# A minibinder against a Bacillota cell surface protein

Target, a cell surface protein from Bacillota (possibly a single domain of it): MDWKGSTSYQTQFNSAVSTWNNYKSGVIRKDAWNTINDVTISDYNEVSSTAGVTSSAGTIKFNTYQMDNFTSAQKRNVCTHELGHALGLAHNAKGDVMYAYVSSVTSLSANDKASYDASYKRY

Starting binder: MQAPTEDEMVRALRAAFPELASEETERRFRRALRRYGNRASVYERLTGPPGAFDLRLFLDEND

The site on the target includes the strand residues A51 and G52, a helical region that carries N69, Q74, N77, H81 and E82, and a loop running from K94 to S104. The binder lays its N-terminal segment along target S49 to G52 and Y101, while helix 3 and the loop before it reach N69, Q74 and the long loop. All structures and outcomes here are computed, not measured, so the effects on binding are predictions that no experiment has checked.

Each mutant is built on and compared with the working design, the best sequence up to that point.

## The N-terminal segment and helix 3

The mutant combining A3P, E8Q, N38S and R39N ranks far worse. In the starting binder, the backbone of A3 hydrogen-bonds to target S49, and the side chains of E8, N38 and R39 bond to target Y101, Q74 and S49, respectively. Proline has no backbone NH to donate, which could matter, but the mutant cannot be placed reliably on the target and no single substitution can be blamed.

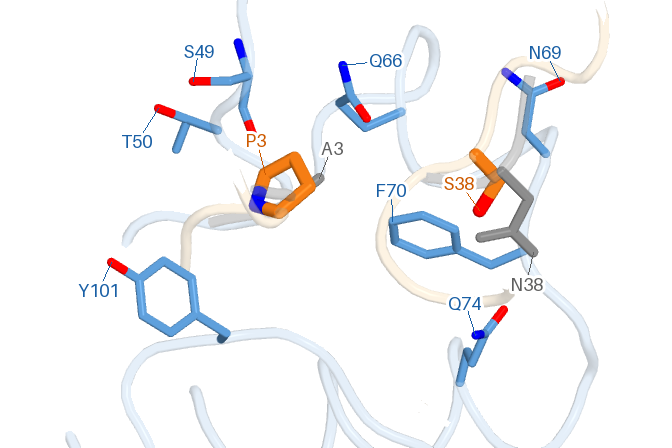
A3P and N38S near target S49, N69 and Q74, with old side chains in gray, new ones in orange and target residues in blue. The close-ups each come from a single predicted structure, whose polar contacts are dashed; the text goes by what most predictions agree on, which may be fewer bonds.

With E44F, predicted affinity decreases sharply. Binder E44, on helix 3, lies against target S103 and hydrogen-bonds to the backbone and side chain of S104. A phenyl ring cannot replace those bonds, which may be why the model finds no dependable binding mode.

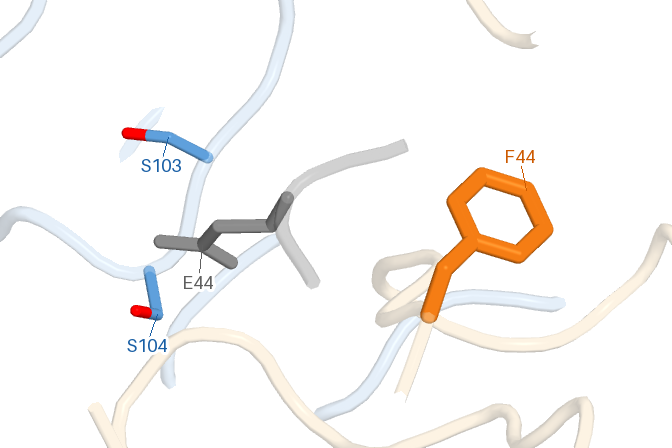
E44F laid onto the earlier design's pose, beside target S103 and S104.

Q2R comes out ahead in the prediction. The binder's arginine gives up glutamine's hydrogen bond to target T50 and rests against S49 and Y101, while its backbone stays paired with A100 and V102. The long side chain may fit this surface better, though the contacts do not clearly explain the gain. R2 joins the working design.

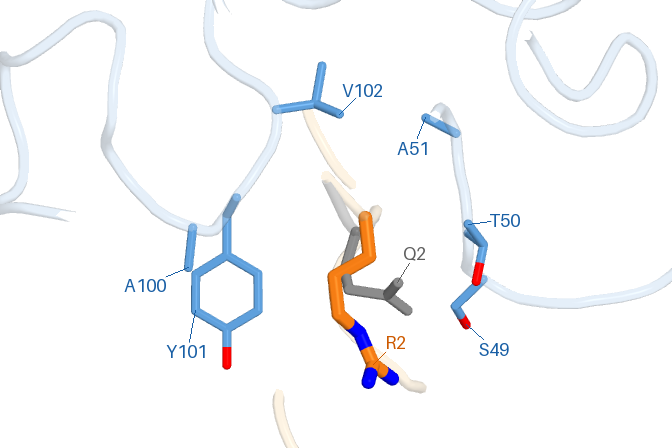
Q2R among target S49, T50, A100, Y101 and V102.

Together, A3M and R39K are expected to hurt a great deal. Binder M3 keeps the backbone bond to target S49 and adds contact with Q66, F70 and V102, whereas K39 lacks the bond to S49 that R39 makes in the starting model. Either crowding at position 3 or the change at 39 could be responsible; added contact does not guarantee a better design.

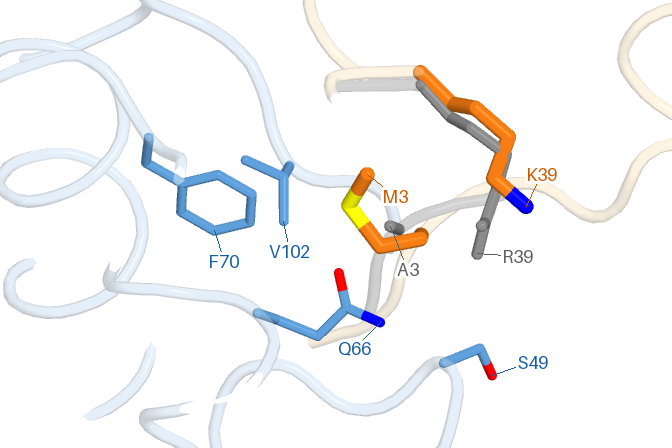
A3M and R39K with target S49, Q66, F70 and V102.

A mutant carrying P4S, E8Q, G37L and S41D falls far behind in the prediction. It alters binder P4 and E8, which both lean on target Y101, along with G37 near N69 and S41, which hydrogen-bonds to Q74. Its placement is too uncertain to show which change matters.

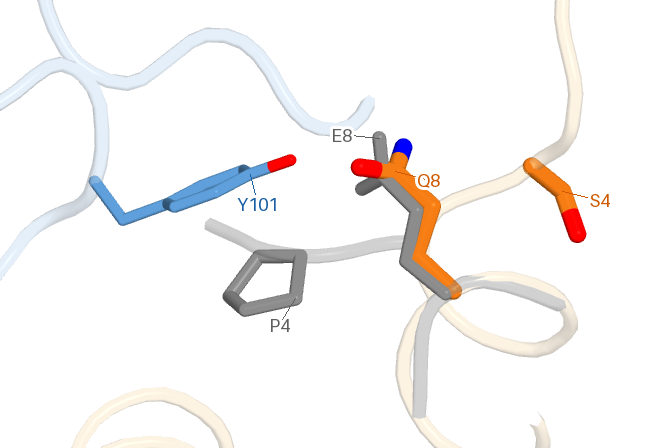
E8Q and P4S laid onto the earlier design's pose, next to target Y101.

The set R2K, P4R, E8S and E44D is computed to be strongly unfavorable, and yields no trustworthy complex. Binder R2, P4 and E8 normally surround target Y101, so much of that cluster changes at once. D44 keeps glutamate's charge but may be too short to reach target S104.

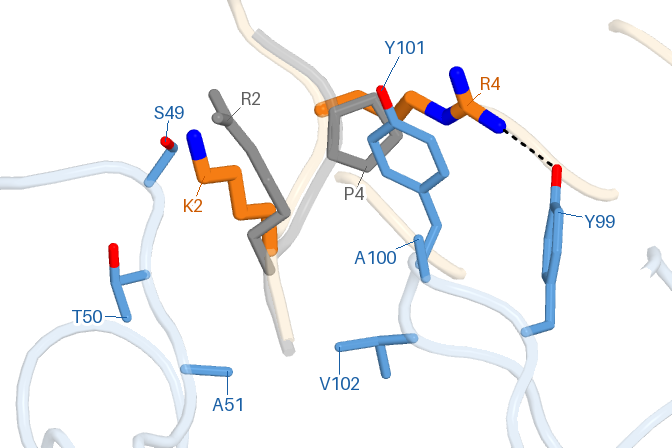
R2K and P4R near target S49, A100, Y101 and V102.

Pairing E8L with T47I lowers predicted affinity steeply. Binder L8 still touches target Y101 but cannot hydrogen-bond to it. I47 lies against target K94 and bonds to it through the backbone, without threonine's side-chain bond. Trading polar groups for hydrocarbon is a plausible cause, though the two substitutions cannot be separated.

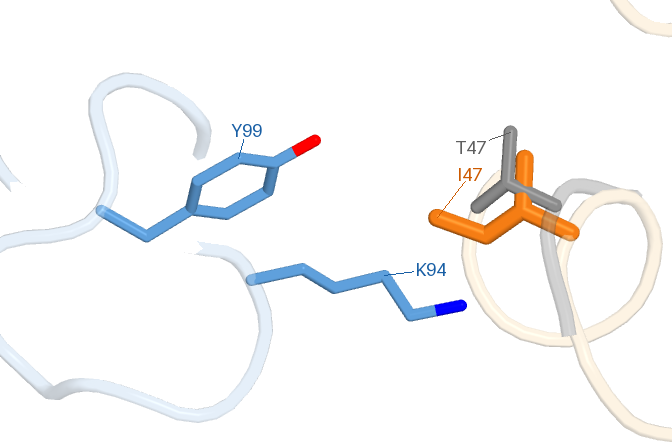
T47I beside target K94 and Y99.

## The pocket around binder residue 1

With M1Q and Y43F, predicted affinity increases. Binder M1 sits among target N77, V78, H81, Y101 and V102, with its backbone bonded to A51, G52 and E82. Q1 keeps these backbone bonds, and its amide adds hydrogen bonds to N77, H81 and the backbone of Y99 and Y101. Binder F43 contacts target Y101 just as tyrosine does. The new polar network is the likelier source of the gain, and both substitutions are carried forward.

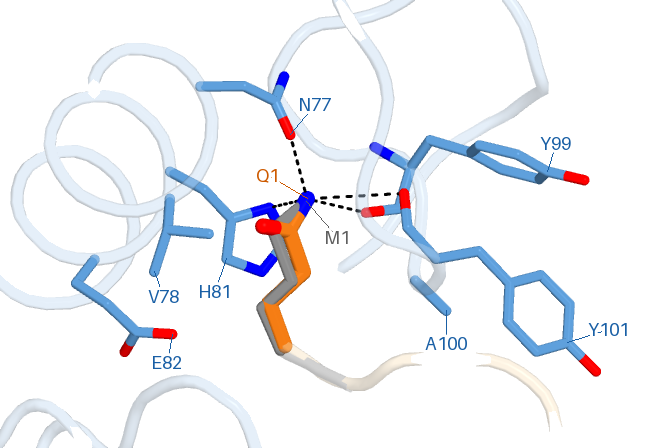
M1Q among target N77, H81, E82, Y99 and Y101.

The Q1L and F43W mutant ranks worse. Binder L1 makes nonpolar contact with target V78 and A100 but has none of the amide's hydrogen bonds, and neighboring R2 loses its hold on A100 and Y101. Binder W43 gains a hydrogen bond to target Y99, which apparently does not make up the difference.

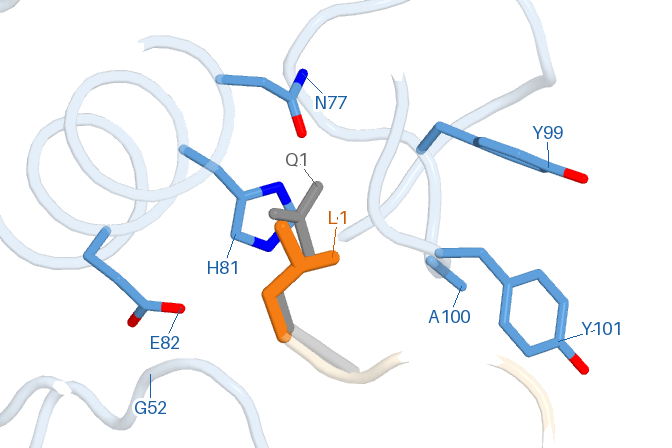
Q1L with target G52, N77, H81, Y99 and Y101.

Q1M combined with A40K is expected to hurt severely, and the model cannot settle on a bound arrangement. Methionine removes the binder's amide from the pocket, while lysine puts a long, charged side chain where A40 meets target V102. Since earlier designs accommodate M1, suspicion falls on K40, although it is not tested alone.

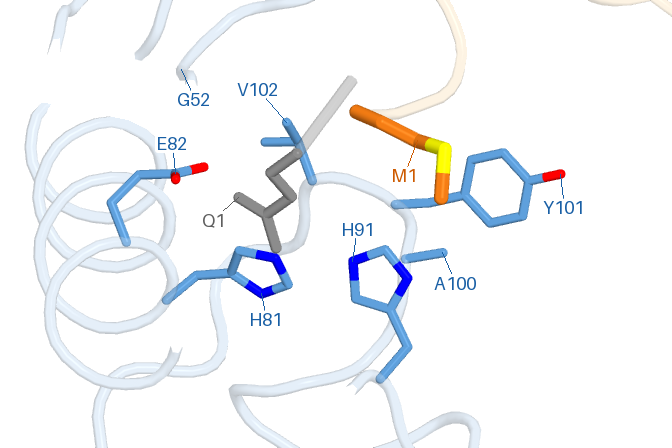
Q1M near target G52, H81, E82 and Y101.

## The loop before helix 3 and its surroundings

Y36L leaves predicted affinity about the same. Neither side chain at this binder loop position makes lasting contact with the target. Nearby, binder G37 gains a backbone hydrogen bond to target N69 and N38 settles against the same residue, without evident benefit. The working design keeps Y36.

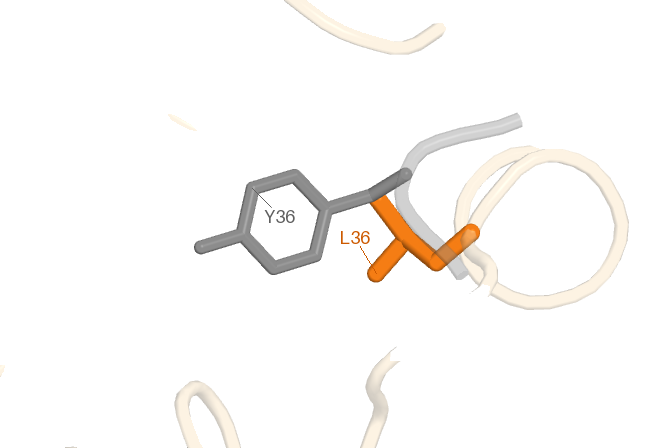
Y36L, with no target residue close enough to be drawn.

The combination of A3R, P4F, R39Q and E44M comes out far behind in the prediction, with no credible placement on the target. It puts bulky residues into the binder segment beside target S49 and Y101, and removes the carboxylate that bonds to S104. Binder R39 only grazes target S49 and Q66 in the working design, so its replacement seems a less likely cause.

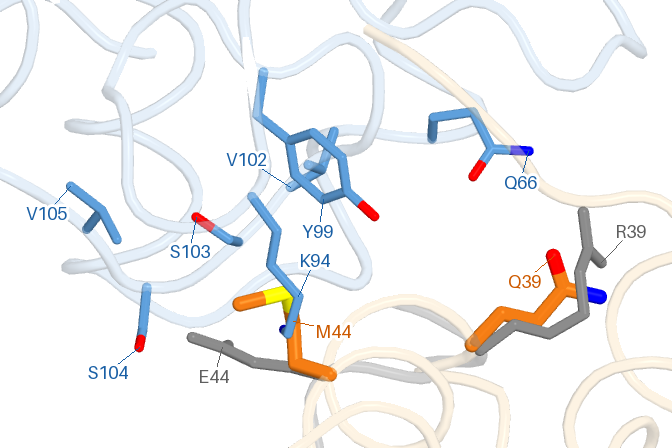
E44M and R39Q laid onto the earlier design's pose, near target Q66, S103 and S104.

R56E is computed to be essentially neutral. This position on binder helix 4 has no persistent target contact with either residue, which probably explains why reversing its charge matters so little. The substitution is not adopted here.

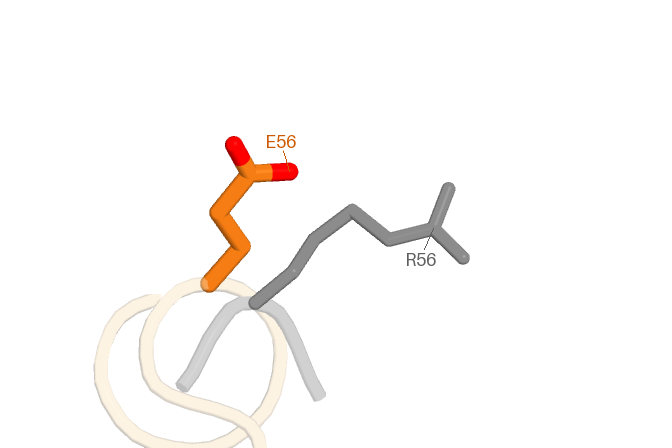
R56E, with no target residue near enough to show.

Bringing together Y36L, G37P, R39L and R56E is expected to help. Binder G37 only brushes target N69, whereas P37 rests on it and forms a backbone hydrogen bond. Binder N38 also closes onto N69, and T47 onto target K94, while L36, L39 and E56 stay clear of the target.

Because Y36L and R56E are each neutral alone, the gain may come from G37P, R39L or the combination. Y36L alone produces a similar bond to N69, so that bond is not a sufficient explanation; proline may also stiffen the loop. All four substitutions enter the working design.

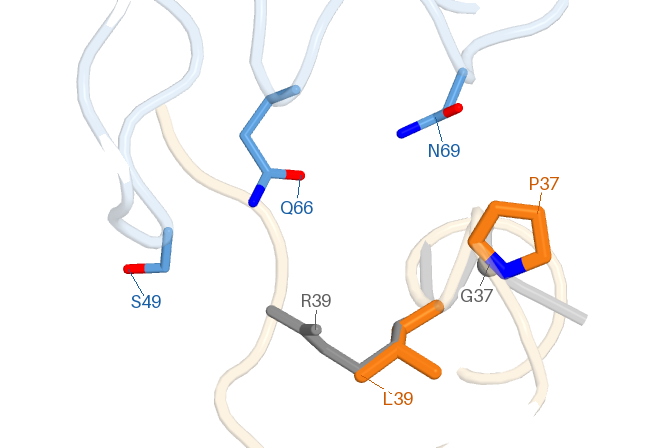
G37P and R39L with target S49, Q66 and N69.

## Side chains facing target H81, Q74 and S104

On its own, Q1L decreases predicted affinity. Binder L1 retains the backbone bonds and touches target V78 and H81, but the side-chain bonds to N77, H81, Y99 and Y101 disappear. Binder R2 also loses its backbone bond to target A100. This supports the inference that the pocket prefers an amide to a nonpolar group of similar size.

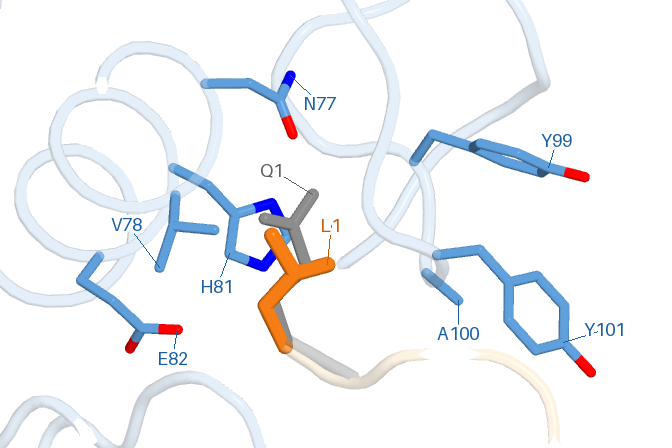
Q1L among target N77, V78, H81, Y99 and Y101.

N38F ranks much worse. Binder N38 hydrogen-bonds to target Q74 and the backbone of N69, whereas phenylalanine merely lies against N69. Binder P37 loses its contact with N69 as well, suggesting that the small polar residue holds this loop in place.

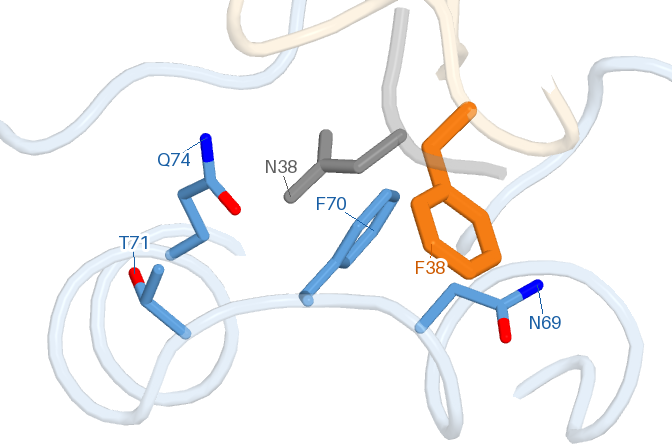
N38F beside target N69, F70, T71 and Q74.

E44L is computed to be highly unfavorable and leaves the binder's placement uncertain. Like phenylalanine, leucine cannot reproduce glutamate's hydrogen bonds to target S104. As this smaller side chain also fares poorly, lost polar bonding is a likelier explanation than bulk alone.

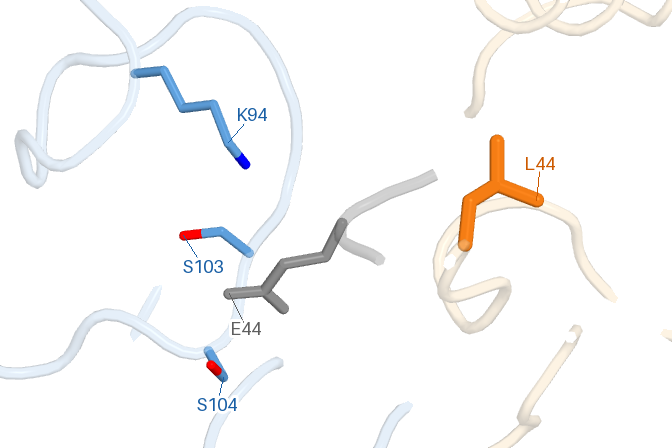
E44L laid onto the earlier design's pose, near target K94, S103 and S104.

## The whole interface

The best design carries M1Q, Q2R, Y36L, G37P, R39L, Y43F and R56E. It ranks far better than the starting binder, and its interface is predicted with confidence.

Final binder: QRAPTEDEMVRALRAAFPELASEETERRFRRALRRLPNLASVFERLTGPPGAFDLELFLDEND

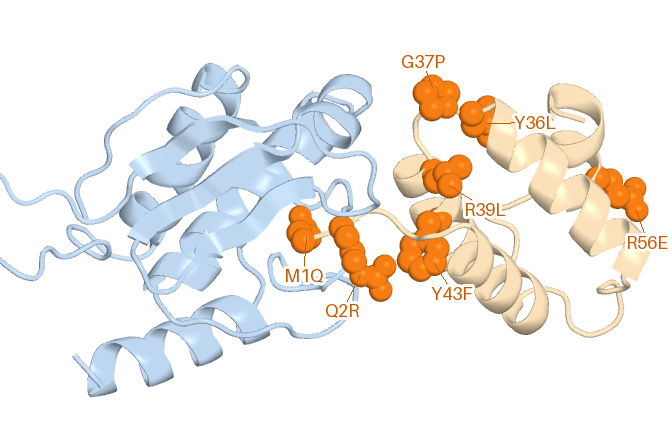
The final complex, with the target in pale blue, the binder in pale orange and side chains that differ from the start as orange spheres.

The predictions favor a binder whose N-terminal backbone pairs with target S49, A51, G52, A100 and V102, with glutamine at position 1 bonding into the pocket at N77 and H81 and arginine at position 2. Target Y101 is enclosed by binder R2, P4, E8 and an aromatic residue at 43. Further along, the models favor a small amide at binder 38 for target N69 and Q74, and glutamate at 44 for S104. Proline at 37 suits the loop, while positions 36 and 56 appear tolerant.

The clearest changes to avoid are nonpolar replacements for binder Q1, N38 and E44. On weaker evidence, from combined substitutions only, the predictions also favor keeping binder A3 and A40 small and preserving the hydrogen-bonding side chains of E8, S41 and T47.